# Tuning an antibody Fv against a bacterial DUF1858 protein

The target was a bacterial DUF1858 domain-containing protein, and the sequence used may be just one domain of it. The site centred on a glycine-rich loop carrying a histidine, flanked by helices with both hydrophobic and charged side chains.

Target sequence: MKYTKETLIGEVLDNDGSLGKYFMDMGMHCLGCPAARGESIEEACQVHGVSCDDLLEKLNANTK

Starting Fv: VH: EVQLVESGGGLVQPGGSLRLSCATSGYDPDIYYIHWVRQAPGKGLEWVASINLVIGETNYNQRFKGRFTISLDKSKRTAYLQMNSLRAEDTAVYYCASEISMVFAYWGQGTLVTVSS VL: DIQMTQSPSSLSASVGDRVTITCRASQSLYEYGLNLLHWYQQKPGKAPKVLISYADELQSGVPSRFSGSGSGTDFTLTISSLQPEDFATYYCQHIGDNTVTFGQGTKVEIK

Predicted complex (target, then binder):
């Protein structure tokens, strides 16, 4: 599966739960919360001040 | 190098208030949280509160329910812990620590708060 | 809330001994393929220092005589050959949701 800026965090984790570490590394402590699960990768990157392209590269390189 | 220095500890009477400061110097882009952790004499570590440095979200140990408030002044690179309605059991060394990836990577030296008549 | 209990609360050991400390959590700490359990060392009069993250990942600069193992609810910190600088108190820690929890600590003393 190829993730994009519009992919929700919940969709990423439902596909491959082991990718949770990449979100925790940017300061997200509750990935199972409804607010976090409904957040797009782009929204999370904007809120936490990280490069969305860099995160997507890591996720797509390491996904099942 | 990242350094944290706590200040503001001292002797205070029961029912009193005290504000602790955690001044940070140095830069690490991976730091997302500042935490306060306390340790009563001869006892273990107890988490008090945290603040997210990017979005300002705060979290508290419910044991302190409304008595303690964490805050941040980004321009001074300083986090604060406001402690109200202090009790003898609040006597402890108070540490601030910065978090990288769920690890408390940098700690200050601690500041002693003594609550006694 | 998660409770964590360390065993033993204290121990006496000699330089060169193998030391084992356990941490038991009241519920599983395994989430998203990770054990959200960390180990810290605190020497008298000093702030704590992280040794191991995610149950078994040795932090940079920490000697290889330290190791962590376990999963779910039961975790172990091992010091393979105790050195004089290892006499300290050790804490397990969990960060989850909106809380941080420490174990009660294990004091390692010279025999």
């Amino acid at each position: 599966m190829k993730y994009t800026k519009e992919t929700l965090i919940g969709e990423v984790l439902d596909n491959d739960g082991s990718l949770g570490k990449y979100f925790m590394d940017m300061g997200m402590h509750c990935l199972g919360c409804p607010a976090a699960r409904g957040e797009s990768i782009e929204e999370a990157c904007q809120v936490h001040g990280v490069s969305c392209d860099d995160l997507l590269e890591k996720l797509n390189a390491n996904t099942k | 190098e990242v350094q944290l220095v706590e200040s503001g500890g001292g002797l205070v009477q029961p029912g009193g208030s005290l504000r602790l400061s955690c001044a940070t110097s140095g830069y690490d882009p991976d730091i997302y949280y500042i935490h306060w952790v306390r340790q009563a004499p001869g006892k273990g570590l107890e988490w008090v509160a945290s603040i997210n440095l990017v979005i300002g979200e705060t979290n508290y140990n419910q044991r302190f329910k409304g008595r303690f408030t964490i805050s941040l002044d980004k321009s001074k690179r300083t986090a604060y812990l406001q402690m109200n309605s202090l009790r003898a059991e609040d006597t402890a060394v108070y540490y601030c620590a910065s978090e990288i990836s769920m690890v408390f990577a940098y700690w200050g030296q601690g500041t002693l708060v003594t609550v006694s008549s | 809330d998660i409770q964590m209990t360390q065993s033993p609360s204290s121990l006496s050991a000699s330089v060169g001994d193998r030391v084992t400390i356990t941490c038991r959590a009241s519920q599983s700490l395994y989430e998203y393929g990770l054990n959200l359990l960390h180990w810290y060392q605190q020497k008298p009069g000093k702030a704590p220092k992280v040794l191991i993250s995610y149950a078994d990942e040795l932090q940079s600069g920490v000697p290889s005589r330290f190791s962590g193992s376990g999963s779910g609810t039961d975790f172990t910190l091992t010091i393979s050959s105790l050195q004089p600088e290892d006499f300290a108190t050790y804490y397990c820690q969990h960060i989850g949701d909106n809380t941080v929890t420490f174990g009660q600590g294990t004091k390692v003393e010279i025999k």

All structures and binding outcomes here are predictions, with no measured affinities behind them. HC and LC mark the antibody's heavy and light chains, and residues without a prefix belong to the target. Numbering is sequential along each chain. Each round was built on and compared with the baseline, the best design up to that point.

## Round 1: LC Tyr32Asn

LC Tyr32, in CDR-L1, lay against Leu13, Met24 and Leu31 and hydrogen-bonded to the Gly32 backbone. With asparagine there, predicted affinity decreased. The variant could not be placed reliably, but a short amide probably covered this hydrophobic patch poorly.

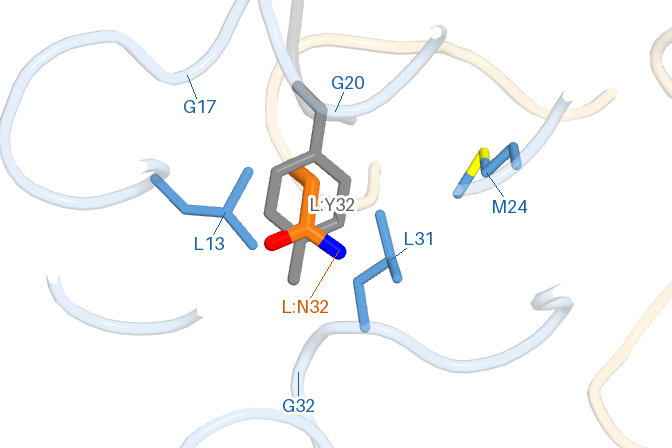
LC Tyr32Asn beside Leu13, Met24, Leu31 and Gly32, with the old side chain gray, the new one orange and target residues blue. Here and below, any dashes link polar atoms that lie close in one sampled model; the text follows the consensus of the predictions, so the two can differ.

## Round 2: HC Tyr33Asn + LC Tyr32Asp + LC Leu34His

HC Tyr33, in CDR-H1, contacted Gly27 and His29 and hydrogen-bonded to the Gly27 backbone. LC Tyr32 covered the hydrophobic patch, and LC Leu34 leaned on Lys21. The combination was predicted to be strongly deleterious, and no dependable pose emerged. A carboxylate facing nonpolar side chains was one plausible cost, although the substitutions could not be separated.

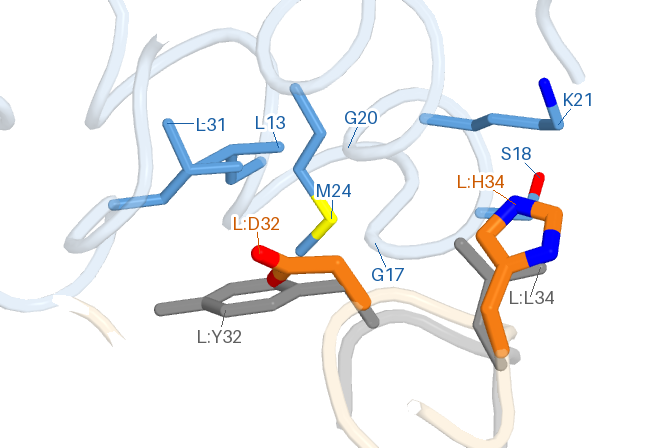
LC Tyr32Asp + LC Leu34His near Leu13, Lys21, Met24 and Leu31, superposed on the earlier design's pose.

## Round 3: HC Ser101Thr + LC Tyr32Ala + LC Leu34Gln

HC Ser101, in CDR-H3, hydrogen-bonded to Asp25, while LC Tyr32 and LC Leu34 met the hydrophobic patch and Lys21. This variant underperformed in silico. Its geometry was uncertain, but loss of the aromatic ring again seemed a likely contributor.

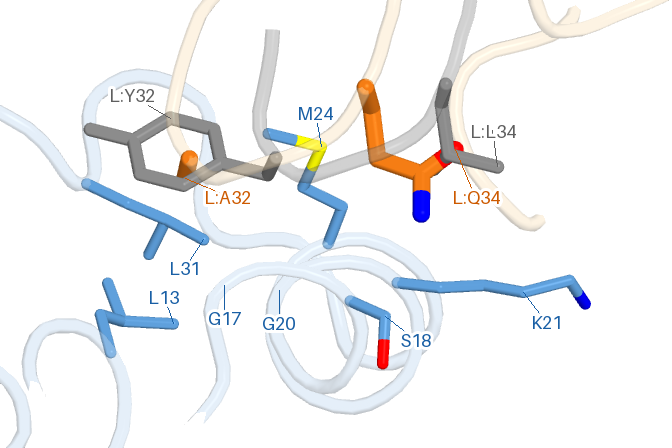
LC Tyr32Ala + LC Leu34Gln facing Leu13, Lys21, Met24 and Leu31.

## Round 4: HC Tyr33His + HC Ser101Arg + LC Gly33Glu

HC Tyr33 and HC Ser101 made hydrogen bonds to Gly27 and Asp25, respectively, whereas LC Gly33 in CDR-L1 only grazed Gly17. The set was predicted to be neutral and was not kept.

HC His33 still contacted Gly27 and His29, and HC Arg101 lay against Asp25, but both hydrogen bonds were gone. LC Tyr54 bonded to Asp25 instead. LC Glu33 reached Gly17 and Ser18, close to the like-charged Asp16. Gains and losses may have cancelled.

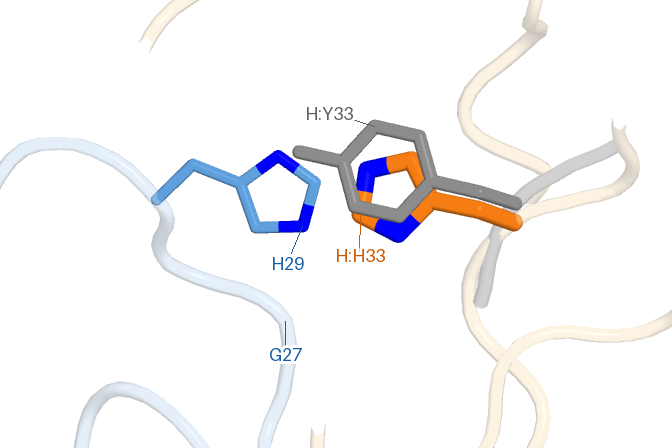
HC Tyr33His next to Gly27 and His29.

## Round 5: HC Tyr33Asn

Here the HC Tyr33 ring, resting on Gly27 and His29, was the only side chain replaced. Predicted affinity fell, and the binding mode was unresolved. Asparagine can donate a hydrogen bond, but it probably lacked the reach and flat surface to engage this loop.

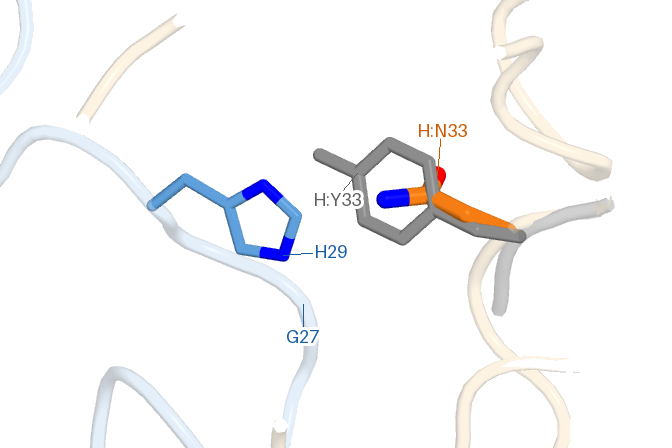
HC Tyr33Asn with Gly27 and His29, overlaid on the earlier design's pose.

## Round 6: HC Ser101Gln + LC Leu34Phe + LC Tyr54Trp

HC Ser101 bonded to Asp25, LC Leu34 contacted Lys21, and LC Tyr54 in CDR-L2 brushed the same lysine. A large decrease in predicted affinity followed. Every replacement was bigger, so crowding against the helix was conceivable, but there was no trustworthy pose to confirm it.

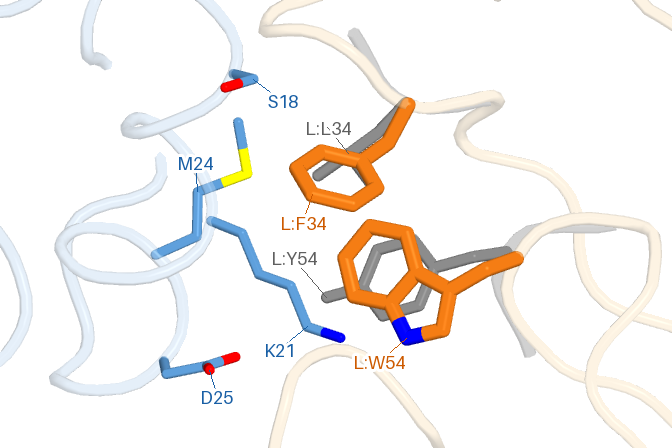
LC Leu34Phe + LC Tyr54Trp around Ser18, Lys21, Met24 and Asp25.

## Round 7: HC Tyr33Val + LC Leu34Met + LC Ile95Leu

HC Tyr33 and LC Ile95, the latter in CDR-L3, both touched His29, and LC Leu34 touched Lys21. The design underperformed the baseline in silico and gave no clear pose. The light-chain substitutions were conservative, making the missing ring the natural, though unproven, suspect.

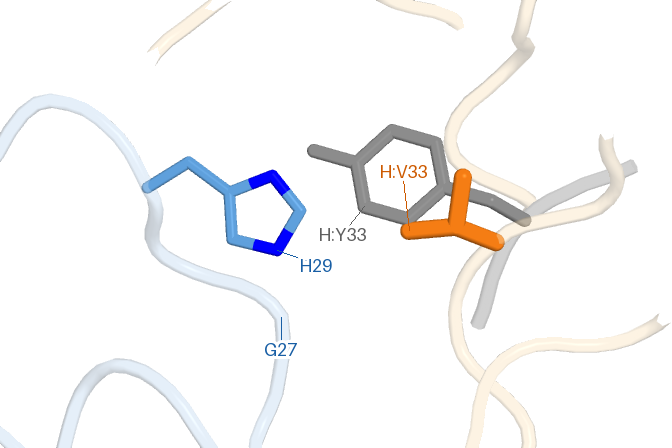
HC Tyr33Val opposite Gly27 and His29.

## Round 8: HC Glu99Met + HC Ser101Ala + LC Ile95Phe

In CDR-H3, HC Glu99 hydrogen-bonded to His29 and HC Ser101 to Asp25, while LC Ile95 flanked the histidine. Predicted affinity dropped sharply. The complex was poorly defined, but neither new heavy-chain side chain could be expected to keep the original hydrogen bond, which may explain the loss.

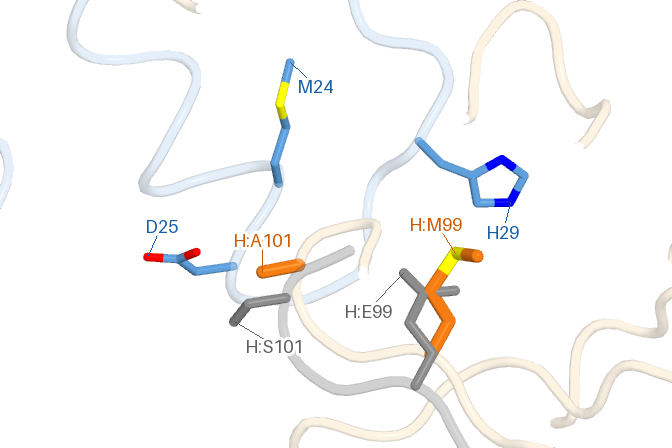
HC Glu99Met + HC Ser101Ala near Met24, Asp25 and His29.

## Round 9: HC Val54Leu + HC Glu99Asn + LC Gly33Leu

HC Val54, in CDR-H2, sat against His48, HC Glu99 bonded to His29, and LC Gly33 skimmed Gly17. In silico, the variant underperformed by a wide margin. No reliable contacts could be read, though it shared the loss of the glutamate with the previous round.

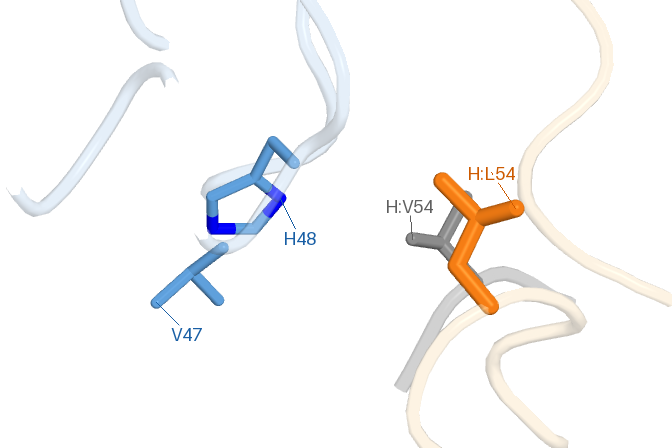
HC Val54Leu by Val47 and His48, superposed on the earlier design's pose.

## Round 10: HC Glu99Gln

This substitution kept the size of HC Glu99, the hydrogen-bond partner of His29, while removing its charge. It was predicted to be strongly deleterious. Even without a credible pose, so large an effect from so small a change suggested that the histidine favored a carboxylate, a stronger acceptor than an amide. The starting design remained the baseline.

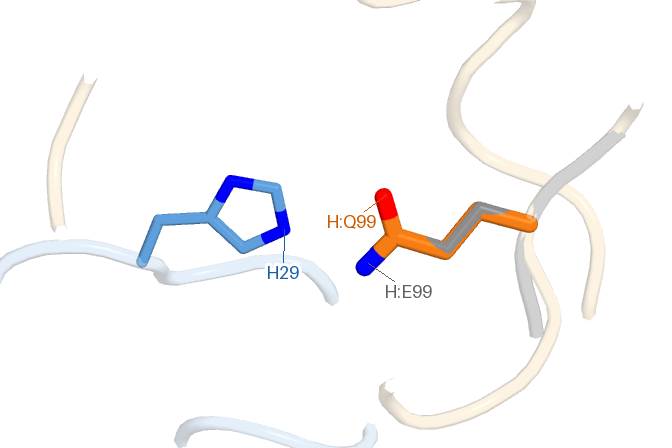
HC Glu99Gln and His29, overlaid on the earlier design's pose.

## Round 11: HC Tyr33Trp

HC Tyr33 lay across Gly27 and His29, bonded to the glycine's backbone. With tryptophan, predicted affinity increased greatly, and this design became the baseline.

HC Trp33 kept the backbone hydrogen bond and the packing against His29, and added a hydrogen bond to that histidine. The indole's broad face and polar NH probably suited a loop whose backbone was left accessible by glycine. That would also fit the poorer showing of the asparagine and valine variants and the tolerance of the set containing histidine.

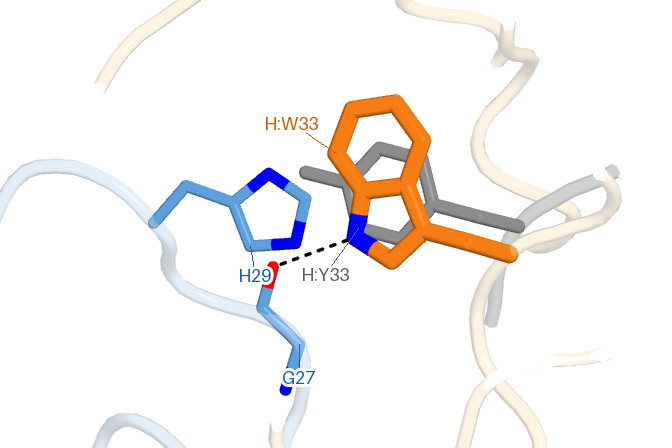
HC Tyr33Trp alongside Gly27 and His29.

## Round 12: HC Glu99Asp + LC Leu36His + LC Asp97Asn

HC Glu99 now both bonded to and packed against His29. LC Leu36 in CDR-L1 contacted Met24, and LC Asp97 in CDR-L3 contacted Cys30. Together the substitutions caused a steep decrease in predicted affinity.

HC Asp99 kept the hydrogen bond but not the packing, LC His36 still met Met24, and LC Asn97 only grazed His29 and Cys30. Elsewhere, HC Trp33 lost its bond to His29, LC Tyr32 traded Met24 for Gly17, and LC Tyr54 lost its packing on Lys21. The interface seemed to have shifted, with no single substitution identifiable as the cause.

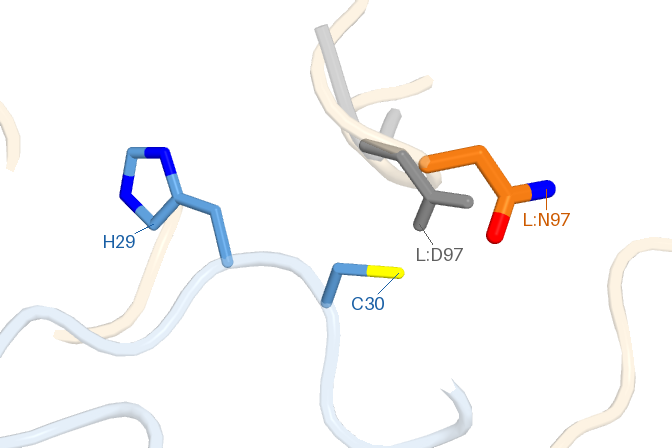
LC Asp97Asn near His29 and Cys30.

## Round 13: HC Tyr32Leu + LC Tyr32Thr + LC Ile95Phe

HC Tyr32, in CDR-H1, rested on Met26 and Gly27, and LC Ile95 on His29. LC Tyr32 spanned Leu13, Gly20, Met24 and Leu31 and bonded to Gly32. The trio was predicted to be deleterious.

HC Leu32 and LC Phe95 preserved their predecessors' contacts, but LC Thr32 reached only Leu31, and HC Val54 came away from His48. Uncovering the hydrophobic patch was the likeliest cost, in line with round 1.

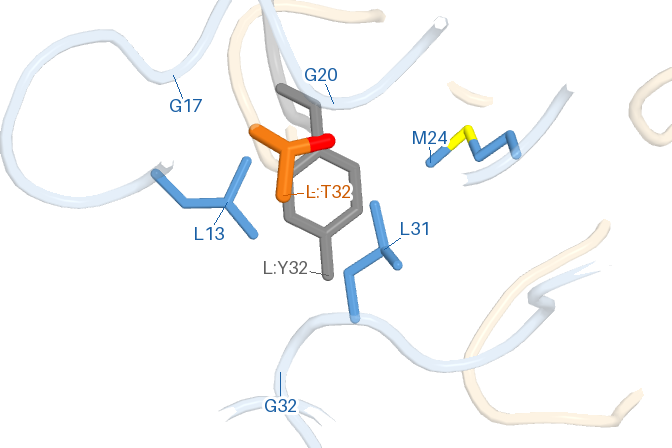
LC Tyr32Thr among Leu13, Gly20, Met24, Leu31 and Gly32.

## Round 14: LC Gly33Glu

LC Gly33, which made only glancing contact with Gly17, was now changed on its own. The variant outperformed in silico and was carried forward, along with HC Trp33.

LC Glu33 packed against Ser18 and formed a salt bridge with Lys64, which apparently outweighed repulsion from nearby Asp16. In round 4 the same glutamate had shown no such bridge, and its companions there may have masked any benefit.

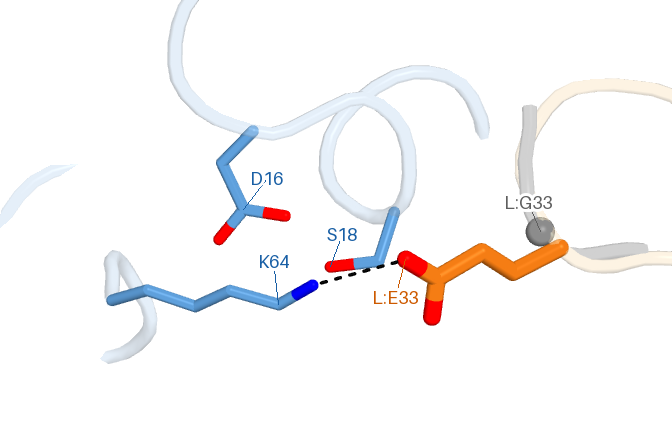
LC Gly33Glu with Asp16, Ser18 and Lys64.

## Round 15: HC Asn52Phe

HC Asn52, in CDR-H2, scarcely reached Gly27. Phenylalanine decreased predicted affinity.

The new ring found His48, and HC Tyr32 picked up Val50. However, HC Ile55 lost Val47, and LC Tyr32 exchanged its packing on Gly20 and Met24 for Gly17 and Gly32. The added bulk probably nudged the target out of better hydrophobic contacts.

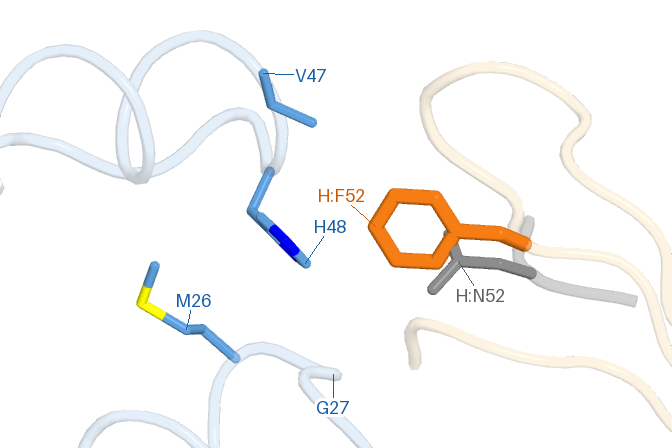
HC Asn52Phe amid Met26, Gly27, Val47 and His48.

## Round 16: HC Thr58Lys

HC Thr58, further along CDR-H2, had no persistent contact with the target. Predicted affinity was essentially unchanged, and the baseline stood. The lysine found no lasting partner either, presumably because it lay outside the interface.

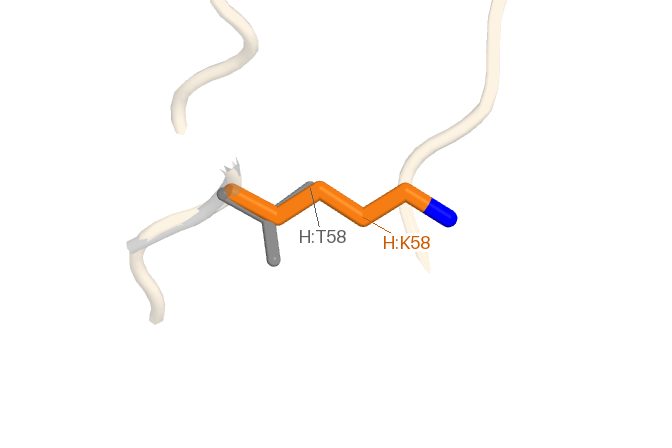
HC Thr58Lys, with no target residue close enough to draw.

## Round 17: HC Ile55Leu

HC Ile55, also in CDR-H2, nestled against Val47 and His48. Its isomer leucine underperformed in silico. HC Leu55 retained Val47 but lost His48, suggesting that shape mattered here as well as hydrophobicity.

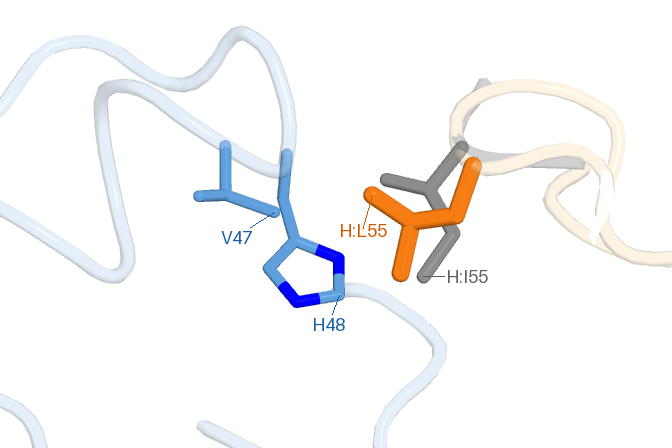
HC Ile55Leu beside Val47 and His48.

## Round 18: HC Ile31Val + HC Tyr32Lys + HC Ile55Pro

HC Ile31 in CDR-H1 had no stable target contact, HC Tyr32 lay on Met26 and Gly27, and HC Ile55 on Val47 and His48. The combination was predicted to be beneficial and was kept.

HC Val31 stayed clear of the target, HC Lys32 and HC Pro55 maintained the earlier contacts, and the unchanged HC Asn52 gained a hydrogen bond to the Gly27 backbone. Proline may have set CDR-H2 in a shape favoring that bond, but none of these substitutions was tested alone.

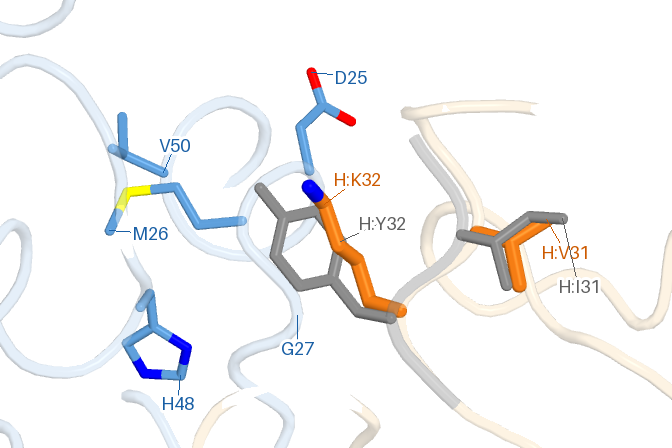
HC Ile31Val + HC Tyr32Lys near Asp25, Met26, Gly27, His48 and Val50.

## The final design and what the target favors

The round 18 design was the best overall and far outperformed the starting Fv in silico, with a confidently modelled interface. It carried HC Ile31Val + HC Tyr32Lys + HC Tyr33Trp + HC Ile55Pro + LC Gly33Glu.

Final Fv: VH: EVQLVESGGGLVQPGGSLRLSCATSGYDPDVKWIHWVRQAPGKGLEWVASINLVPGETNYNQRFKGRFTISLDKSKRTAYLQMNSLRAEDTAVYYCASEISMVFAYWGQGTLVTVSS VL: DIQMTQSPSSLSASVGDRVTITCRASQSLYEYELNLLHWYQQKPGKAPKVLISYADELQSGVPSRFSGSGSGTDFTLTISSLQPEDFATYYCQHIGDNTVTFGQGTKVEIK

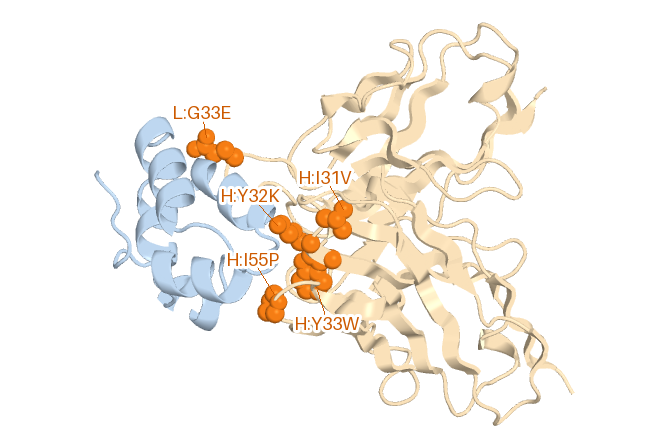
The final complex, with the target pale blue, the antibody pale orange and side chains that differ from the start as orange spheres.

The predictions favored a close grip on Gly27 and His29, with tryptophan at HC 33 and glutamate at HC 99, supported by HC Asn52, HC Met102 and LC Ile95. On the neighboring surface they favored tyrosine at LC 32 over Leu13, Met24 and Leu31, and glutamate at LC 33 within reach of Lys64. HC 55 did best with a nonpolar side chain meeting both Val47 and His48, whereas HC 32 kept its contacts as tyrosine, leucine or lysine.

The predictions argued against replacing the aromatics at HC 33 or LC 32 with small side chains, neutralizing HC Glu99, or placing phenylalanine at HC 52 or leucine at HC 55. Keeping HC Ser101 on Asp25, LC Leu34 on Lys21 and LC Leu36 on Met24 also looked prudent, although those positions were only ever changed in combination.